Client: The target is the [NiFe]-hydrogenase assembly chaperone HybE from Thiotrichaceae.

Target sequence: MPNEPRVALLVDYFQRIAETQMRDVPILNPQLHVQAIDFQPLADQTWLGVLLTPWFMNLIWLTQVQEAFQLGESRDLQLDSGTYSLQLNYADGIGSFYSASLFSPVLQFTDQATAVLVGEQVLQQLLTPSHNSAAQTSAAKSAKLSRRDFLRGQFS

Starting minibinder: MSEEFKELYEKGKEILKEEGLEAVLELFEEKLERHKDSPDISKLIQFIPQFINYYIYEKEKSQ

A model of the two together, with the target as the first chain:
Amino acid sequence: MPNEPRVALLVDYFQRIAETQMRDVPILNPQLHVQAIDFQPLADQTWLGVLLTPWFMNLIWLTQVQEAFQLGESRDLQLDSGTYSLQLNYADGIGSFYSASLFSPVLQFTDQATAVLVGEQVLQQLLTPSHNSAAQTSAAKSAKLSRRDFLRGQFS
Amino acid sequence: MSEEFKELYEKGKEILKEEGLEAVLELFEEKLERHKDSPDISKLIQFIPQFINYYIYEKEKSQ
């Protein structure tokens, strides 16, 4: 798998703010730590993955072109499962990127491995065409529910 | 919701200018406590780090 240097920098950045600016922000899950999940290249040479933190699990889209950060800006990402609106964001050392909430908060996850598994499965669902296939497993049902919540947050 | 978060953002910018980031974060923590059982909690959780990122971005621009 090719390495995208911004992934490690993103983890370092969010680890820093977890230990500083967000240190006292409540409703954290103390069983979790910052971790990047399944970052992978898309056909247009951008990168998509999941960032897990003690406060949220977010879809992260790393684009090729840097943009000036303007709060409230968004961009549509077309995936095999549909089109999703992601919000422009910024991290020191990386520059601009896009993100959207998958889970906020993340109190339902009992441990890191469980949260990582869910993030992997949600990402797989986002990259898989959404169509009337046979009944799905419990993990697929969880990923499908997360997609529904994701869409609700983007189009509400 | 969108209107409420615009007001929160503008209030956060005013407090940031007058009292600094720590005071803004205390405001956001109070809002989280009041909204911990609300369906809007996810939007507030997302807003906090985005405001932190905005603060850092603005500081880097000034340098």

Consultant: Every structure and effect on binding here comes from computation, not experiment.

Client: Does the binder mutant p.Ile41Ser + p.Tyr57Glu bind less or more avidly than the starting sequence?

Consultant: Far less avidly, by prediction. In the parent, Ile41 touches target Ile27, while Tyr57 rests against target Ala68, Phe69 and Tyr90 and hydrogen-bonds to the Phe69 backbone. The mutant cannot be placed reliably, plausibly because both polar replacements give up hydrophobic contact.

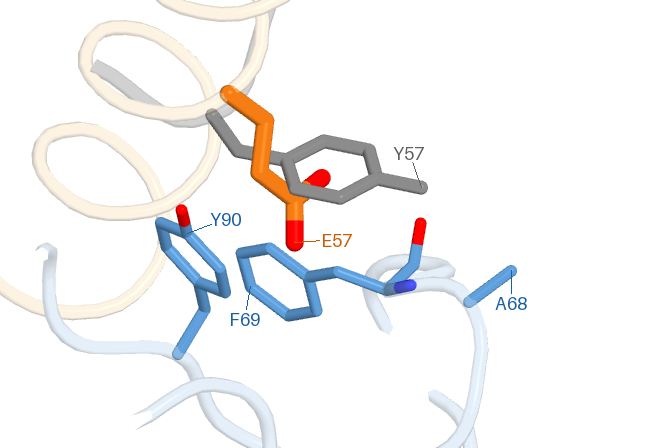
p.Tyr57Glu overlaid on the parent's pose near target Ala68, Phe69 and Tyr90, with the old side chain gray, the new orange and target residues blue. Here and below, any dashes link polar atoms that lie close in one sampled model; the description keeps to bonds found in a majority of the models.

Client: Rate p.Ile52Tyr + p.Tyr57Ile for binding.

Consultant: Very harmful, the predictions say, with no dependable binding position. Tyrosine may be too bulky where Ile52 meets target Gln21 and Met22, and isoleucine lacks the ring and hydroxyl of Tyr57.

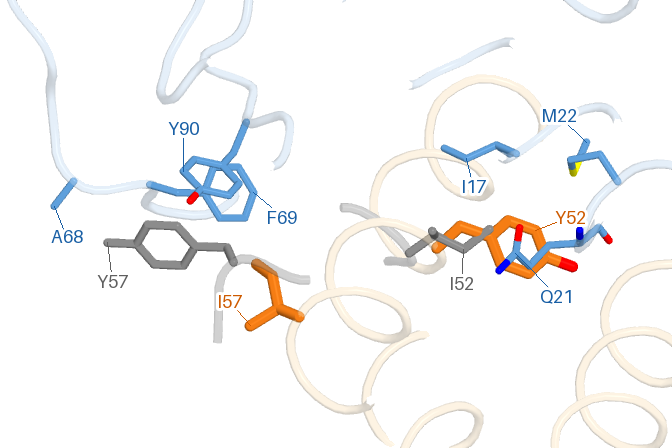
p.Ile52Tyr + p.Tyr57Ile with target Gln21, Met22, Phe69 and Tyr90.

Client: p.Ser42Leu + p.Ile48Met would impair recognition. True?

Consultant: True, a severe impairment is predicted. Parent Ser42 adjoins target Ser104, and Ile48 touches target Val25. The mutant's placement is uncertain; leucine might crowd a polar spot, or flexible methionine might fit poorly.

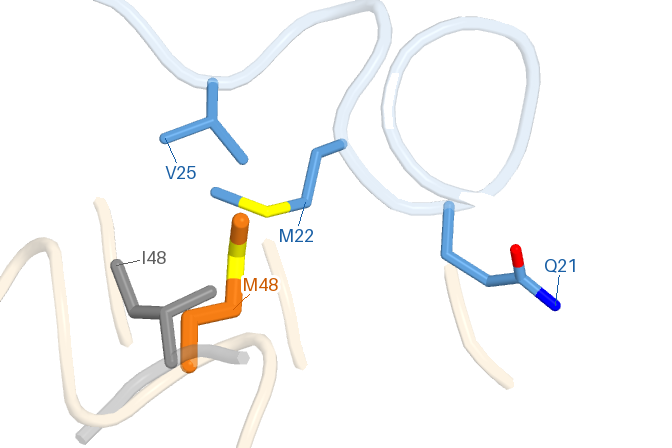
p.Ile48Met overlaid on the parent's pose near target Gln21, Met22 and Val25.

Client: Is p.Ile41Leu + p.Gln50Arg less or more avid?

Consultant: Predicted to be far more avid, so it becomes the parent sequence. Binder residue 41 shifts from target Ile27 to Pro105, another nonpolar partner. Arg50 keeps glutamine's contact with target Leu71 but trades a hydrogen bond to the target's Leu88 backbone for one to Gln87. Either replacement could be responsible.

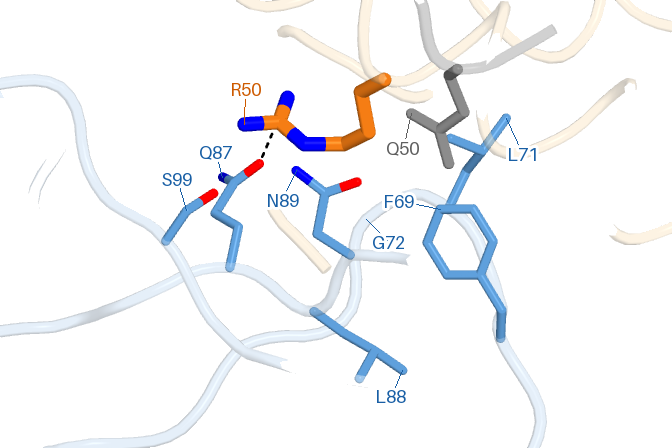
p.Gln50Arg with target Leu71, Gln87 and Leu88.

Client: How do you rate p.Glu3Tyr + p.His35Gln?

Consultant: Very harmful in the model, which finds no convincing complex. Neither original residue steadily touches the target, so contacts don't explain this.

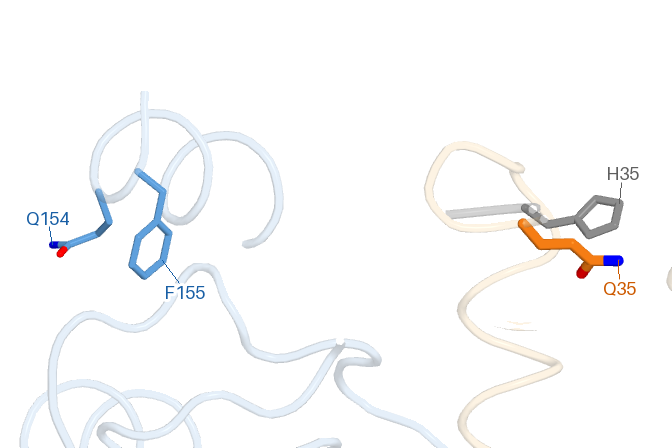
p.His35Gln with target Gln154 and Phe155.

Client: Would p.Lys31Glu + p.Asp40Ser impair recognition?

Consultant: Yes, greatly, by prediction. Neither position holds the target before or after. Elsewhere, binder Glu29 loses target Val25 and Pro26, and Met1 loses target Gly72, although the binder's third helix gains contacts. The effect may be indirect.

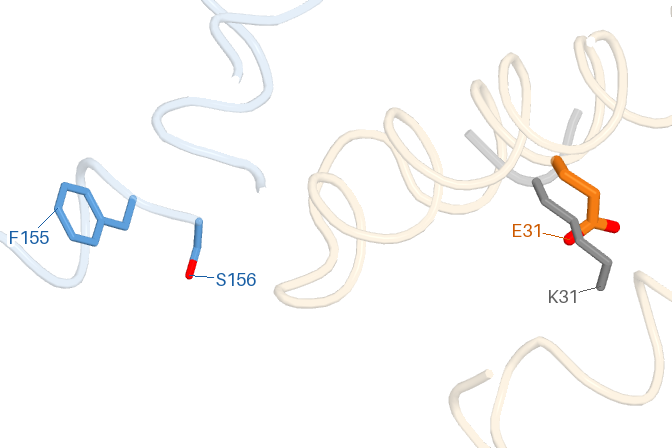
p.Lys31Glu with target Phe155 and Ser156.

Client: Less or more avid with p.Lys36Arg + p.Tyr57His?

Consultant: Much less, computationally, and the binding position is unresolved. Parent Lys36 only grazes target Ile27, so I suspect that the smaller, more polar histidine cannot match Tyr57 against target Phe69 and Tyr90.

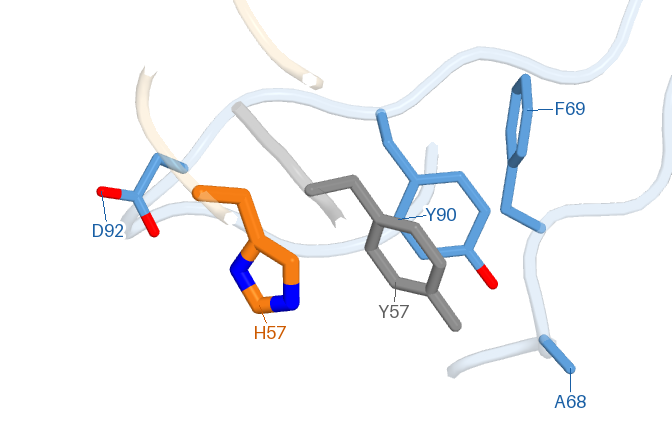
p.Tyr57His with target Ala68, Phe69, Tyr90 and Asp92.

Client: Rate p.Glu29Phe + p.Glu60Lys.

Consultant: Beneficial, by prediction, and both carry forward. Phe29 keeps glutamate's contacts with target Asp24, Val25 and Pro26 and adds Met22, a natural partner for a ring. Lys60 replaces a like-charge encounter with target Asp92 by a salt bridge. Their shares of the gain are unknown.

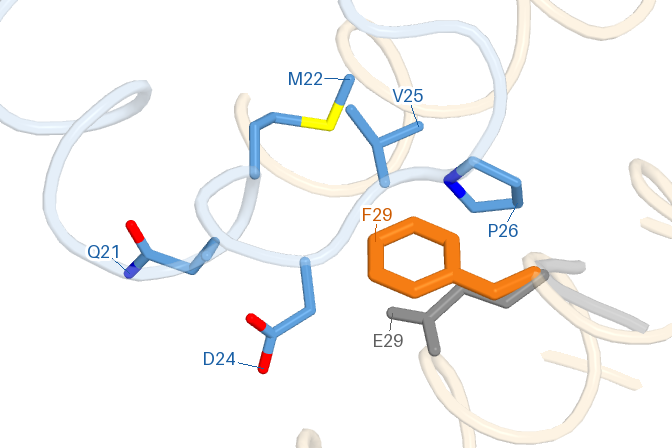
p.Glu29Phe with target Met22, Asp24, Val25 and Pro26.

Client: p.Tyr9Phe + p.Leu32Asp would impair recognition. True?

Consultant: True, predicted recognition drops sharply, with no trustworthy arrangement. Parent Tyr9 touches target Leu71, and Leu32 covers target Pro26 and Ile27. Putting a charge against that nonpolar pair seems costlier than losing a hydroxyl.

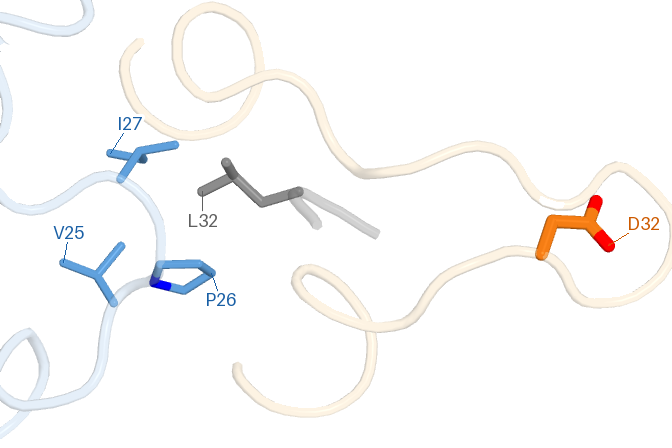
p.Leu32Asp overlaid on the parent's pose near target Val25, Pro26 and Ile27.

Client: Does p.Glu33Arg + p.Phe51Leu bind less or more avidly?

Consultant: Far less in the model, which cannot settle its position. Parent Glu33 touches target Pro26, and Phe51 just brushes target Leu71. These contacts explain little; perhaps Phe51 supports the binder's own fold.

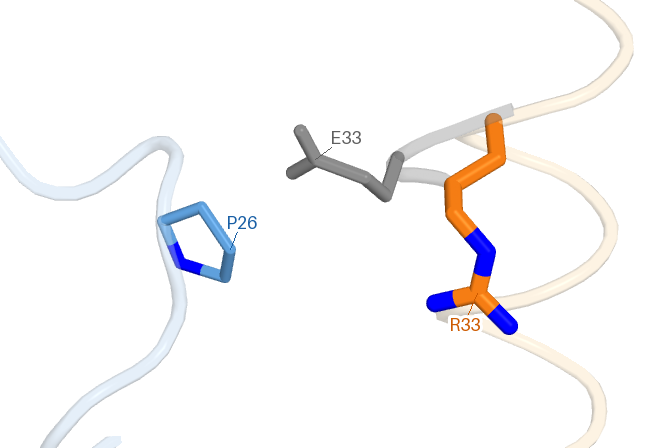
p.Glu33Arg with target Pro26.

Client: Your rating for p.Leu41Arg + p.Phe51His?

Consultant: Very harmful, as computed, leaving no credible complex. Arginine puts a charge where Leu41 meets nonpolar target Pro105, and histidine may weaken the binder's core.

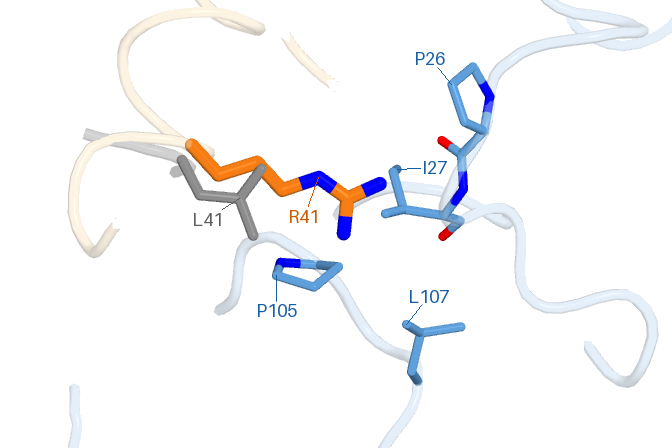
p.Leu41Arg overlaid on the parent's pose near target Ile27 and Pro105.

Client: Would recognition suffer with p.Pro49Arg + p.Lys60Arg?

Consultant: Severely, by prediction, and the mutant's orientation is uncertain. Parent Pro49 nestles against target Met22, Trp55 and Phe56, probably too tight a space for arginine. Arg60 retains the charge that pairs Lys60 with target Asp92, making it the lesser suspect.

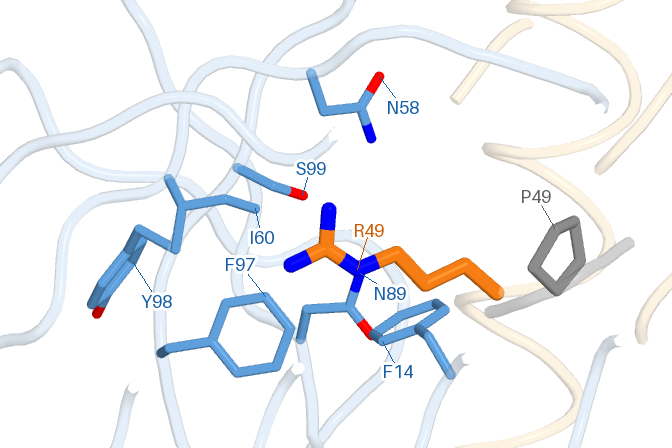
p.Pro49Arg overlaid on the parent's pose near target Phe14, Asn58 and Asn89.

Client: Is p.Phe51Asn + p.Ile56Met less or more avid?

Consultant: Predicted avidity is far lower, without a reliable fit. Methionine may disturb Ile56's contacts with target Tyr13 and Asp92. Phe51, hardly engaged with the target, is again replaced, consistent with a structural role.

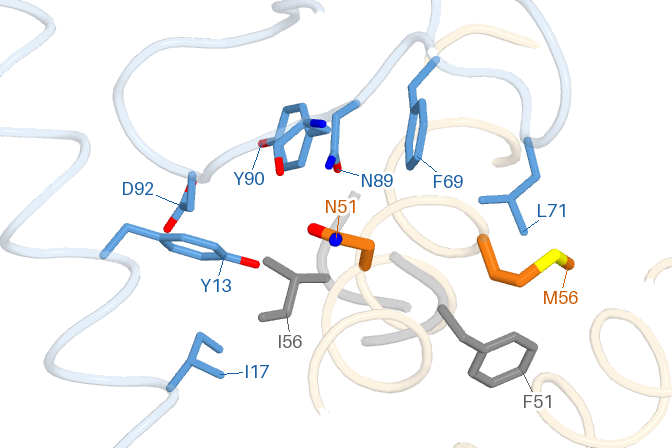
p.Phe51Asn + p.Ile56Met overlaid on the parent's pose near target Tyr13, Leu71 and Asp92.

Client: Rate p.Phe29Tyr + p.Leu41Phe.

Consultant: Harmful, the model suggests. Tyr29 gains a hydrogen bond to the target's Gln21 backbone but loses Met22. Phe41 reaches target Ile27 as well as Pro105, yet binder Ile45 loses target Trp55 and Phe56. The added bulk may shift the helix.

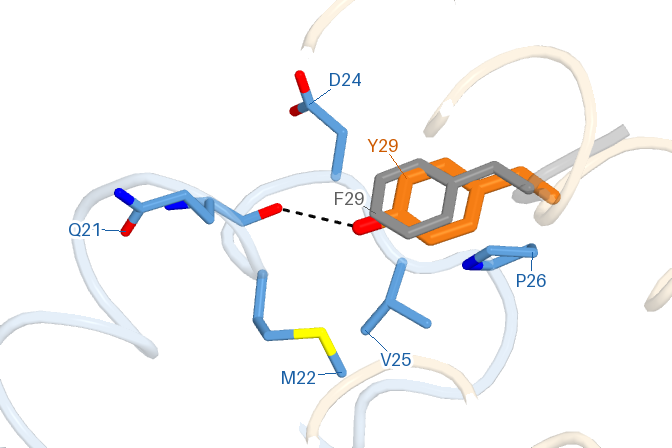
p.Phe29Tyr with target Gln21, Met22, Val25 and Pro26.

Client: p.Glu26Lys + p.Arg50Gln would impair recognition. True?

Consultant: Not true; predicted recognition stays about steady, and the parent stands. Binder residue 26 makes no lasting contact either way. Gln50 gives up target Gln87 and Asn89, keeps Leu71 and regains the hydrogen bond to the Leu88 backbone. This hints that Leu41 mattered more than Arg50 earlier.

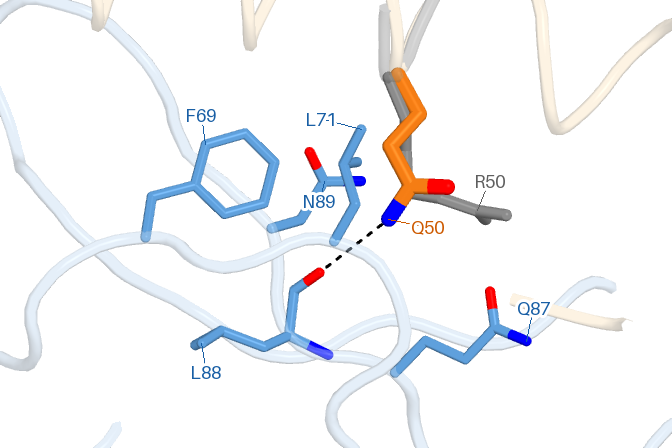
p.Arg50Gln with target Leu71, Gln87, Leu88 and Asn89.

Client: Less or more avid with p.Leu21Ile + p.Pro49Thr?

Consultant: More avid, by prediction, making this the parent sequence. Binder residue 21 skims target Gln21 before and after. Thr49 loses target Met22, keeps Phe56 and now hydrogen-bonds to Trp55, while binder Ile48 picks up Met22 and Ile52 reaches target Ile17. Threonine's compact, polar side chain plausibly suits this site, though it is not tested alone.

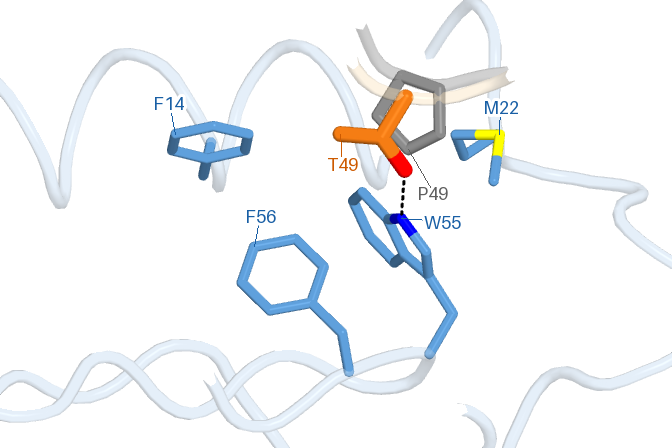
p.Pro49Thr with target Met22, Trp55 and Phe56.

Client: Rate p.Phe29Asp + p.Asn53Gly.

Consultant: Roughly neutral in the predictions, so the parent stays. Asp29 keeps only faint contact with target Val25 and Pro26. Gly53 forfeits asparagine's hydrogen bonds to target Tyr13, Asn89 and the Tyr90 backbone. Binder Ser42 gains hydrogen bonds to target Ser104, but the contacts don't really explain this tolerance.

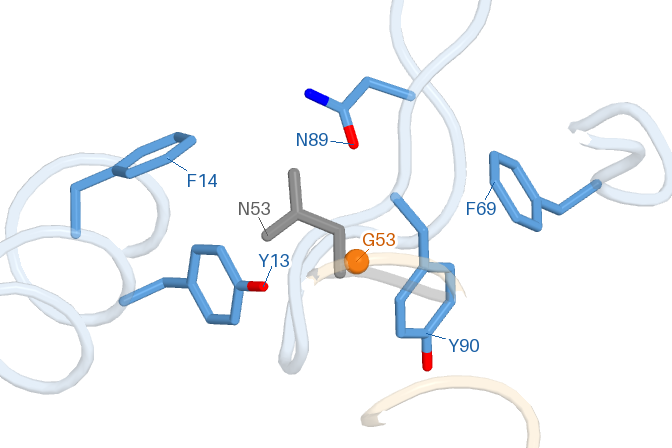
p.Asn53Gly with target Tyr13, Asn89 and Tyr90.

Client: Which design is best overall?

Consultant: The one carrying p.Leu21Ile + p.Glu29Phe + p.Ile41Leu + p.Pro49Thr + p.Gln50Arg + p.Glu60Lys. It is predicted to bind far better than the start, with a confidently modelled interface.

Final sequence: MSEEFKELYEKGKEILKEEGIEAVLELFFEKLERHKDSPDLSKLIQFITRFINYYIYEKKKSQ

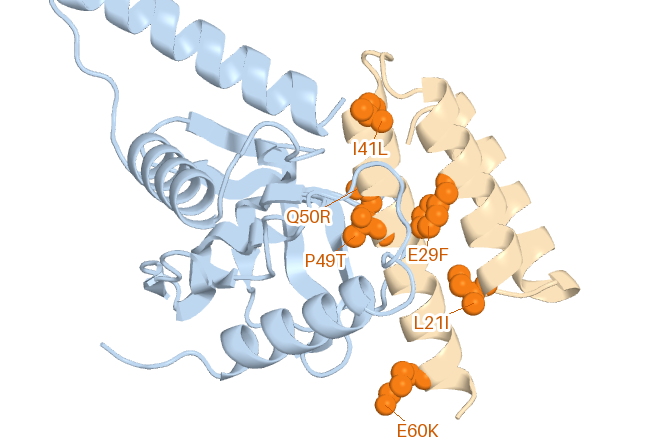
The final complex, with the target pale blue, the binder pale orange and side chains differing from the start as orange spheres.

Client: What does this target want from a binder?

Consultant: The predictions favor an interface carried mainly by the binder's third helix, though paired replacements leave individual preferences tentative. They favor leucine at 41 against target Pro105, compact threonine at 49 beside target Trp55 and Phe56, tyrosine at 57 against target Phe69 and Tyr90, and lysine at 60 opposite target Asp92. Isoleucines at 45, 48, 52 and 56 supply nonpolar contact, while Ser42 and Gln46 hydrogen-bond around target Ser101 and Ser104. On the second helix, Leu32 covers target Pro26.

Position 50 appears to accept arginine or glutamine, and Phe29 and Asn53 seem dispensable when replaced together. The predictions argue against charge at 32 or 41, bulk at 42, 49 or 52, and replacing Tyr57 or Phe51. Even residues without target contacts cannot be assumed safe to change.